A phenylalanine near the N-terminus, on a strand beside a short stretch of helix, is the one aromatic residue in this site on the tRNA threonylcarbamoyladenosine biosynthesis protein TsaE from Zetaproteobacteria. The binder is a nanobody, numbered sequentially along its chain. All structures and binding outcomes here come from a model, and none has been measured.

Target: MQFLAVNEAATVEVACGLAARLKAGDVVALHGDLGAGKSFFSRAVMRALGVRDQALPSPTFAIIQEYDADGCRVAHMDWYRLDDAEEIEMLGVRDYFQPPWICLIEWPGRAPALLPGSVISVHLQCCDDHADARRIDIDG

Starting nanobody: EVKLVESGGGLVQPGGSLRLSCAASGSISSFRAIGWYRQTPGKQRDLVADIRRADLLAYGDSVKGRFTISRDNTKNTVYLQMNSLKPEDTAVYYCYGELSPTLQYWGQGTQVTVSS

Computed backbone of the complex, before any changes:
Amino acid sequence: MQFLAVNEAATVEVACGLAARLKAGDVVALHGDLGAGKSFFSRAVMRALGVRDQALPSPTFAIIQEYDADGCRVAHMDWYRLDDAEEIEMLGVRDYFQPPWICLIEWPGRAPALLPGSVISVHLQCCDDHADARRIDIDG
Amino acid sequence: EVKLVESGGGLVQPGGSLRLSCAASGSISSFRAIGWYRQTPGKQRDLVADIRRADLLAYGDSVKGRFTISRDNTKNTVYLQMNSLKPEDTAVYYCYGELSPTLQYWGQGTQVTVSS
Repeated sequence: MQFLAVNEAATVEVACGLAARLKAGDVVALHGDLGAGKSFFSRAVMRALGVRDQALPSPTFAIIQEYDADGCRVAHMDWYRLDDAEEIEMLGVRDYFQPPWICLIEWPGRAPALLPGSVISVHLQCCDDHADARRIDIDG
Repeated sequence: EVKLVESGGGLVQPGGSLRLSCAASGSISSFRAIGWYRQTPGKQRDLVADIRRADLLAYGDSVKGRFTISRDNTKNTVYLQMNSLKPEDTAVYYCYGELSPTLQYWGQGTQVTVSS
């Protein structure tokens, strides 16, 4: 499914549509360059899943942030600062690839071999003609 | 009751273009989704493209970069510009509108045939 979101409200609609399809055990891999809106999209998905936490800080330094949600739990991960798959595996990230967890992983390219075969891939791209516009491609 | 009427279908050669129109008998601005599905014999209807809330545009994978959906709310009309048509685009194209999760409207369909 491919989306053209002309503003942030439209990007939130994509995130809400994805969240409605997610089930415990699902893994979402978020691809895009710096500034493409991965964290904005992740926060919109988490809100739609029922995460009530007031602040949703970037997991860049913590690597993994855990949240309670409606009928599941959310693990929000950022692999940007990790050097290789061995370092990522030592954090026990595979333990989250099962119920009750829904995983949102930013910078999955650091360790693509760790991702399950059923991963849902989201690709975010900026549009040249509008600062808030995004092309969003969802596979899986 | 809202009625949806498609027009613009026909026979076209591969690589050609067509523009489909869907005229609605009522306002389309309140629809949660309005757009196009297509069906080949013996298969389910597949999403081609629709316009959702917040003017979000959605496209099926098989039409990426070739088709463009648009609307004119003052005319209550939705358009599908189909470029670079392929034989696999041959189908009946249905206009579709969803006012709510339980209230959906379908047009009668228009045939598009892409053949050399």

The nanobody's CDR2 meets both the target's strand, around Phe3, and its helix, at Ala9, Ala10, Glu13 and Val14. Each trial is compared with the working design, the best one so far.

## Trial 1: Leu57Val

What happens when the nanobody's Leu57, in CDR2, is shortened to valine?

Prediction: The change is computed to be unfavorable. Leu57 lies against the target's Leu4, and their backbones share a hydrogen bond. With valine, the model finds no reliable placement for the nanobody. Valine has the same backbone groups, so the contacts offer no clear explanation. Leu57 stays.

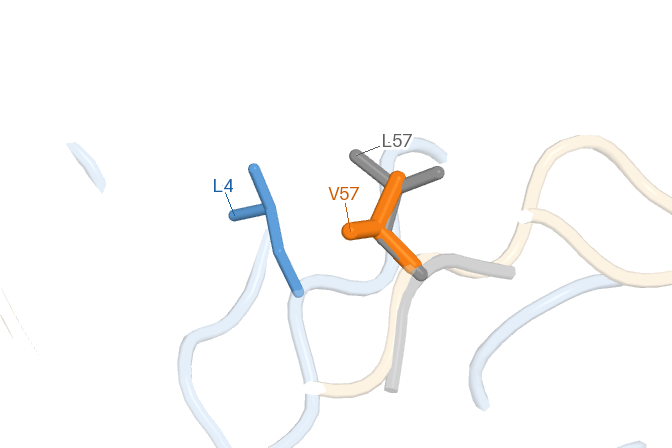
Leu57Val beside the target's Leu4, with the old side chain gray, the new one orange and the target blue. Throughout, dashed lines are the polar contacts of just the one model drawn; a bond that most other predictions lack is treated as absent in the text.

## Trial 2: Leu56Phe

How does phenylalanine fare in place of Leu56 in CDR2?

Prediction: The variant is much less likely to bind, by the model, and is dropped. Leu56 nestles between the target's strand and helix, touching Phe3, Ala5, Ala10, Glu13 and Val14. Phenylalanine leaves the binding position uncertain. It is also hydrophobic, so the difficulty may be fitting a broad, rigid ring into this space.

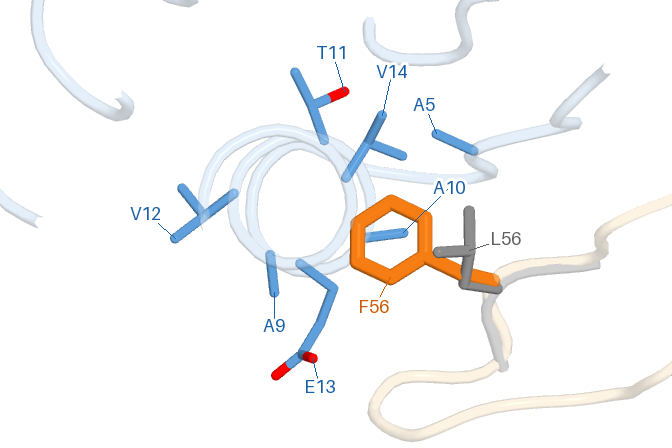
Leu56Phe laid onto the earlier pose, near the target's Ala5, Ala10, Glu13 and Val14.

## Trial 3: Arg53Ile and Tyr59Leu

What follows from two CDR2 changes together, Arg53Ile and Tyr59Leu?

Prediction: The pair is expected to help. Arg53 rests against the target's Glu13 and forms a salt bridge with it; isoleucine keeps the contact without the charge pairing. Leu59 retains the backbone hydrogen bond that Tyr59 makes with the target's Gln2. The salt bridge thus appears dispensable, but neither change can be credited alone. Both enter the working design.

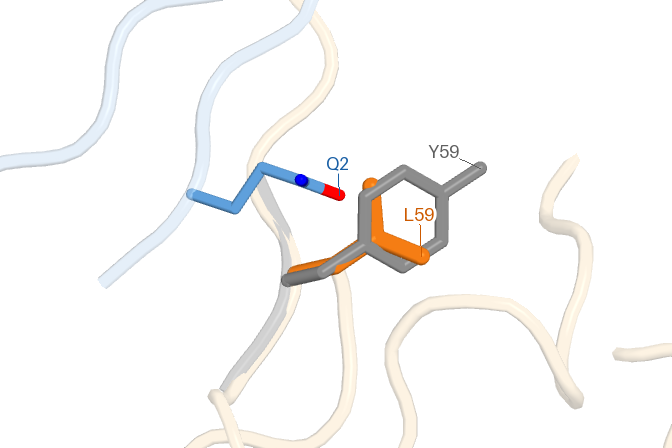
Tyr59Leu beside the target's Gln2.

## Trial 4: Ala58Phe

What is the effect of enlarging CDR2's Ala58 to phenylalanine?

Prediction: The result is expected to be a far weaker binder. The methyl group of Ala58 sits against the target's Phe3, whereas the variant has no dependable modelled position. Two aromatic rings can stack well, but here there is probably too little room for a second. Alanine is kept.

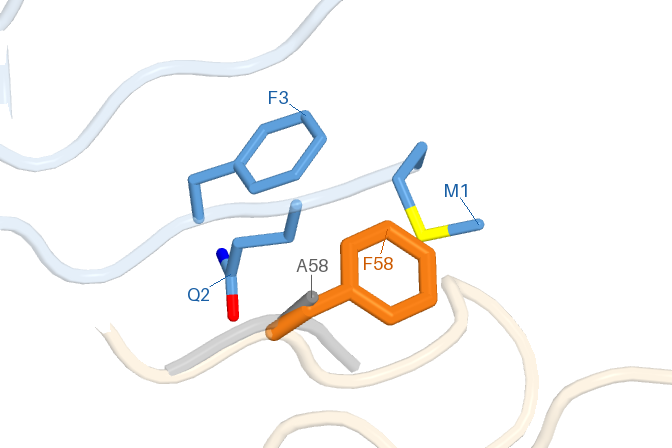
Ala58Phe laid onto the earlier pose, near the target's Met1, Gln2 and Phe3.

## Trial 5: Arg52Trp

How does the design respond to tryptophan in place of Arg52 in CDR2?

Prediction: This is predicted to be severely damaging. Arg52 only grazes the target's Phe3, yet with tryptophan the model cannot settle on a complex. So light a contact does not explain the loss; arginine may instead support the loop's shape. It stays.

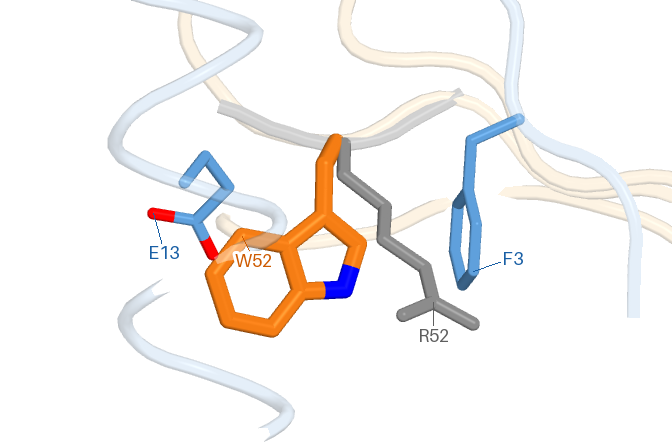
Arg52Trp laid onto the earlier pose, near the target's Phe3 and Glu13.

## Trial 6: Leu59Met

What does methionine do at the nanobody's position 59?

Prediction: It is predicted to be tolerated, with essentially no gain or loss. Met59 makes the same backbone hydrogen bond to the target's Gln2 as Leu59, and the two side chains are similar in size and nonpolar character. The working design keeps leucine.

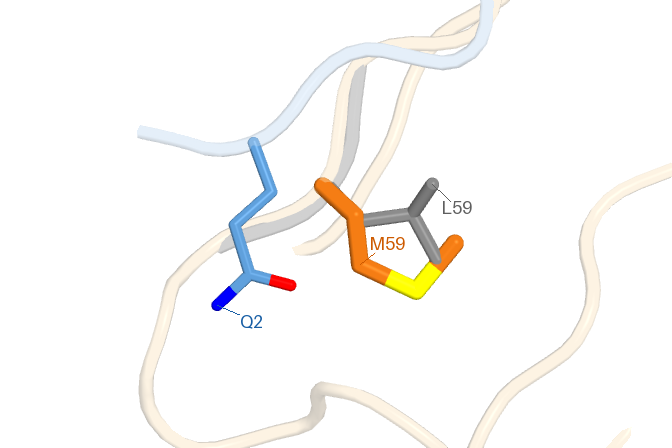
Leu59Met beside the target's Gln2.

## Trial 7: Asp55Asn

What happens when CDR2's Asp55 becomes its uncharged counterpart, asparagine?

Prediction: The model computes a strongly unfavorable effect. Asp55 just brushes the target's Leu4 and Val6, and the asparagine variant cannot be placed with confidence. Those contacts say little about why. Aspartate often stabilizes turns, which could be its role here, and it is retained.

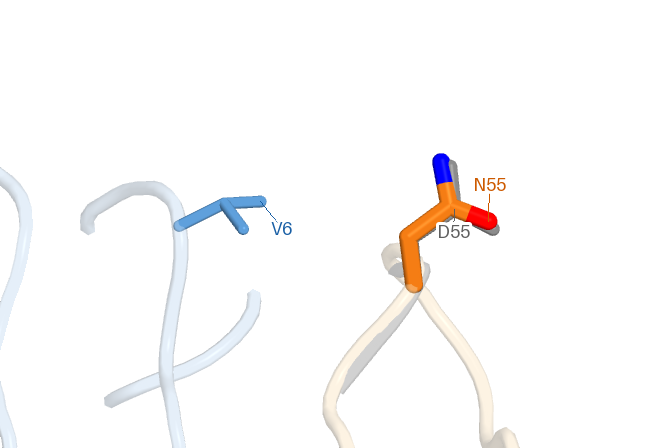
Asp55Asn laid onto the earlier pose, near the target's Val6.

## Trial 8: Leu56Arg

How does arginine fare at the nanobody's position 56?

Prediction: It is expected to hurt badly. Leucine's contacts with the target's strand and helix give way to an uncertain complex. Although the target's Glu13 offers an opposite charge, Phe3, Ala5, Ala10 and Val14 are nonpolar, and burying a long, charged side chain among them is probably costly. Leu56 remains.

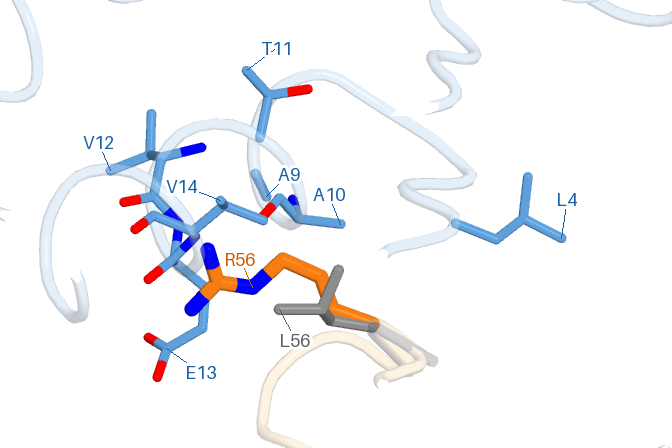
Leu56Arg laid onto the earlier pose, near the target's Ala10, Glu13 and Val14.

## Trial 9: Arg52Met and Leu56Ile

What comes of combining Arg52Met with Leu56Ile in CDR2?

Prediction: By the model, this variant is far less likely to bind. Methionine removes a positive charge near the target's Phe3, while isoleucine moves the branch point of the side chain lodged between strand and helix. No trustworthy arrangement emerges. Either change could be responsible, and neither is carried forward.

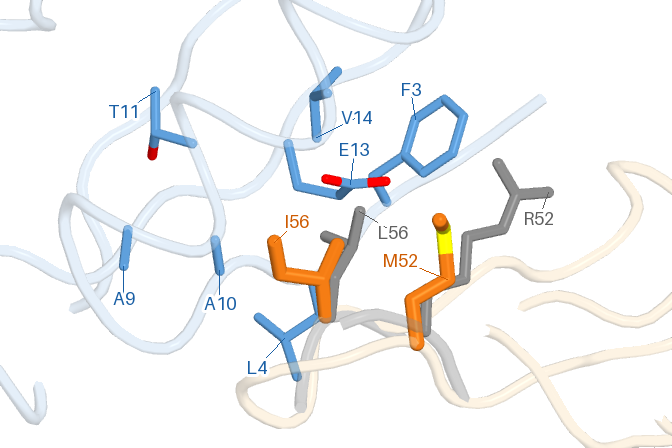
Arg52Met and Leu56Ile laid onto the earlier pose, near the target's Phe3, Ala10, Glu13 and Val14.

## Trial 10: Leu59Asn

What is the effect of asparagine at the nanobody's position 59?

Prediction: A much weaker binder is expected. Leu59 pairs with the backbone of the target's Gln2, but with asparagine the placement becomes unreliable. Tyrosine, leucine and methionine all support that hydrogen bond, which suggests the position needs some hydrophobic bulk that a small polar amide lacks. Leucine stays.

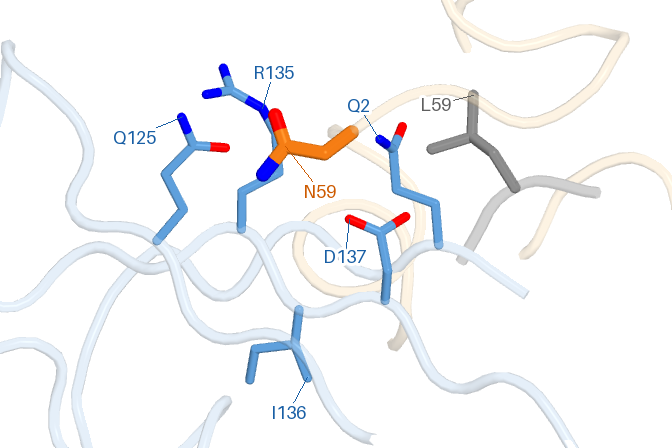
Leu59Asn laid onto the earlier pose, near the target's Gln2, Arg135 and Asp137.

## Trial 11: Leu57Val

How does Leu57Val fare in a nanobody that now carries Ile53 and Leu59?

Prediction: The change is predicted to be highly advantageous and joins the working design. Like leucine, Val57 touches the target's Leu4 and hydrogen-bonds to its backbone, so the contacts do not explain the gain. Valine's preference for strand conformations may contribute, but cannot be the whole reason, since the same change is unfavorable in trial 1. Its effect appears to depend on position 53, position 59 or both.

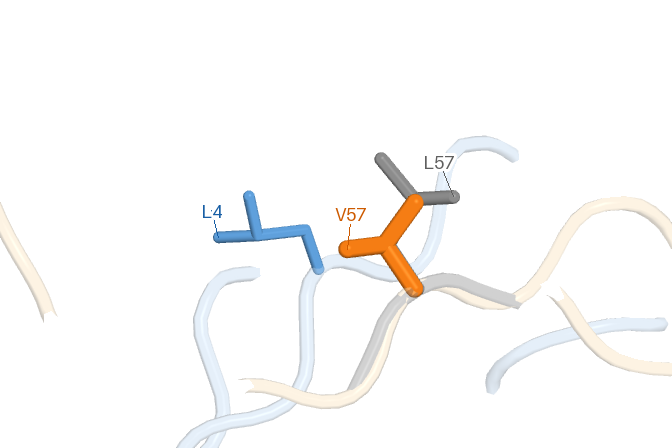
Leu57Val beside the target's Leu4.

## Trial 12: Asp55Leu

What does leucine do in place of the nanobody's Asp55?

Prediction: The effect is computed to be very unfavorable. Leucine might seem a good match for the target's Leu4 and Val6, which aspartate scarcely reaches, yet the model loses confidence in the complex. With asparagine also faring poorly, the carboxylate itself may matter. Asp55 is kept.

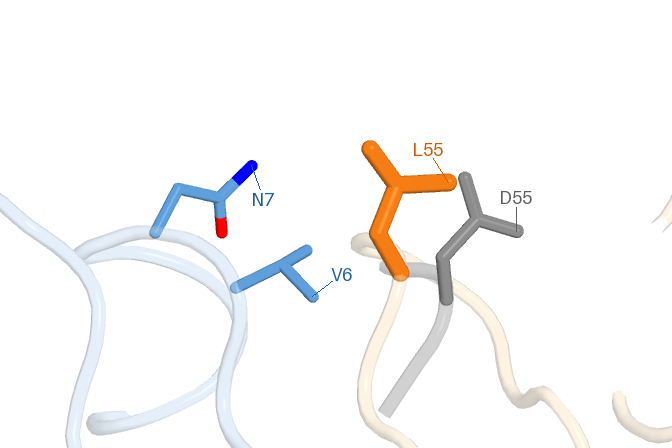
Asp55Leu near the target's Val6 and Asn7.

## Trial 13: Asp55Trp and Leu56Met

What happens when the CDR2 neighbors change together, as Asp55Trp and Leu56Met?

Prediction: Together they are expected to hurt greatly, and both are discarded. A large ring replaces the carboxylate near the target's Val6, and an unbranched chain replaces leucine between strand and helix. The binding position is left unresolved. Losing Asp55 could be enough, so this says little about methionine alone.

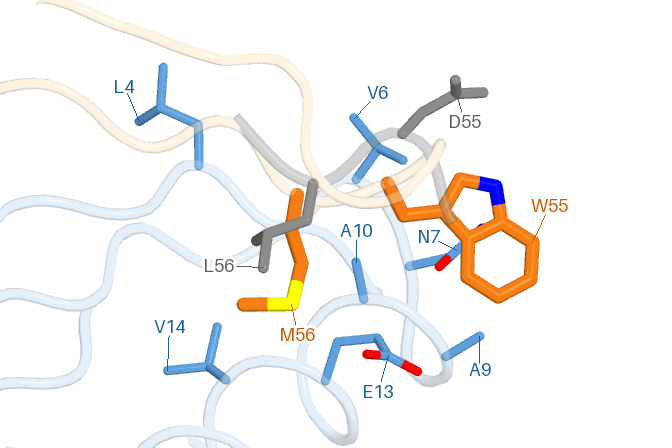
Asp55Trp and Leu56Met laid onto the earlier pose, near the target's Leu4, Val6, Ala10 and Val14.

## Trial 14: Leu56Asn

How does asparagine compare with leucine at the nanobody's position 56?

Prediction: The model makes binding much less likely. Asparagine roughly resembles leucine in outline, but brings a polar amide to the target's Phe3, Ala5, Ala10 and Val14, and no convincing complex results. Alongside the phenylalanine and arginine outcomes, this suggests that both shape and hydrophobicity count. Leu56 stays.

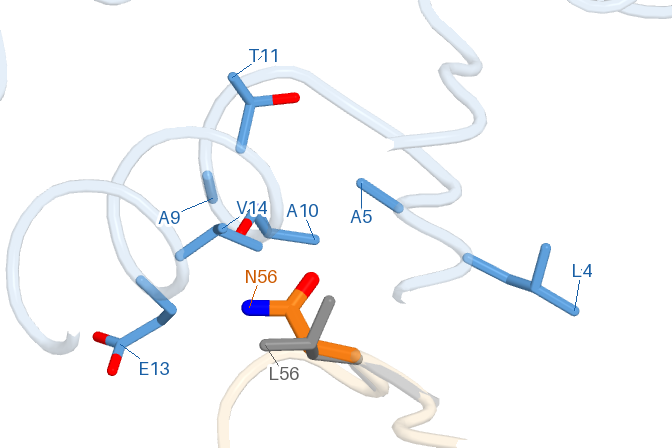
Leu56Asn laid onto the earlier pose, near the target's Ala5, Ala10, Glu13 and Val14.

## Trial 15: Ala54Tyr

What follows when CDR2's Ala54 grows into tyrosine?

Prediction: The variant is expected to be a stronger binder and becomes the working design. Tyr54 lies against the same target residues as alanine, Ala9 and Ala10 on the helix. Their small side chains probably leave an open surface that a flat ring can cover more fully.

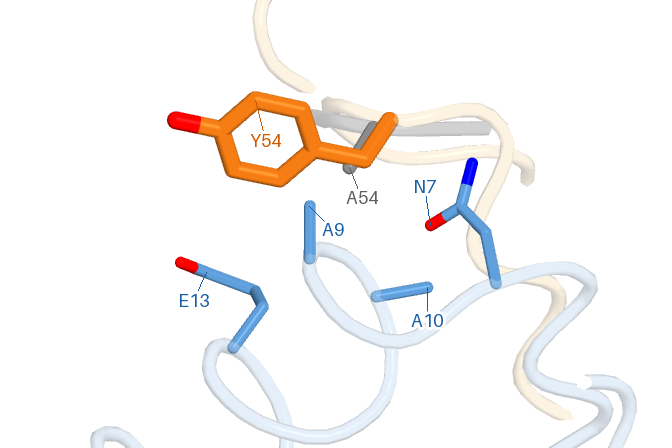
Ala54Tyr beside the target's Asn7, Ala9, Ala10 and Glu13.

## Trial 16: Ile53Val

What is the effect of trimming the nanobody's Ile53 to valine?

Prediction: The change is computed to be about neutral. Both side chains rest against the target's Glu13, so isoleucine's extra carbon seems to add little. The working design keeps Ile53.

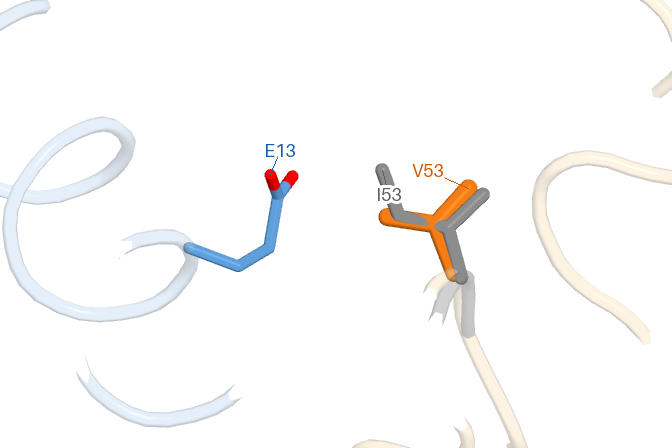
Ile53Val beside the target's Glu13.

## What this target wants from a binder

The best design carries Arg53Ile, Ala54Tyr, Leu57Val and Tyr59Leu, and is predicted to be a far stronger binder than the starting nanobody, with a confidently modelled interface.

Final nanobody: EVKLVESGGGLVQPGGSLRLSCAASGSISSFRAIGWYRQTPGKQRDLVADIRIYDLVALGDSVKGRFTISRDNTKNTVYLQMNSLKPEDTAVYYCYGELSPTLQYWGQGTQVTVSS

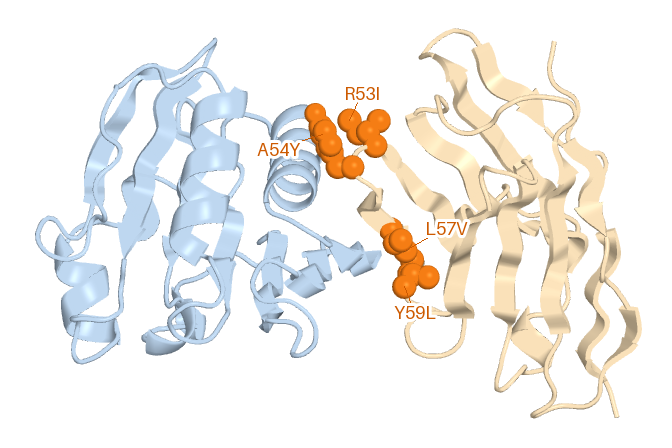
The final complex, with the target pale blue, the nanobody pale orange and the changed side chains as orange spheres.

The predictions favor a CDR2 that pairs with the target's strand, backbone to backbone, from Val57 to the target's Leu4 and from Leu59 to its Gln2. Both side chains also touch Leu4 in the final model. Position 59 takes leucine or methionine, and valine is preferred at 57 once Ile53 and Leu59 are present.

Between strand and helix, the model favors leucine at the nanobody's position 56, with a small alanine at 58 against the target's Phe3. Along the helix, it favors tyrosine at 54 over the target's Ala9 and Ala10, and accepts isoleucine or valine at 53 against Glu13.

The framework contacts are untested. The nanobody's Leu47 touches the target's Met1, Asp61 hydrogen-bonds to the Met1 backbone, and Lys64 meets Gln2 and forms a salt bridge with Asp137. Asp61 also lies near the target's like-charged Asp139.

The predictions argue against aromatic, charged or polar replacements for the nanobody's Leu56, a large ring at 58 and a small polar residue at 59. They also favor keeping Arg52 and Asp55: despite their slight contact with the target, every variant that replaces either is computed to be much less likely to bind.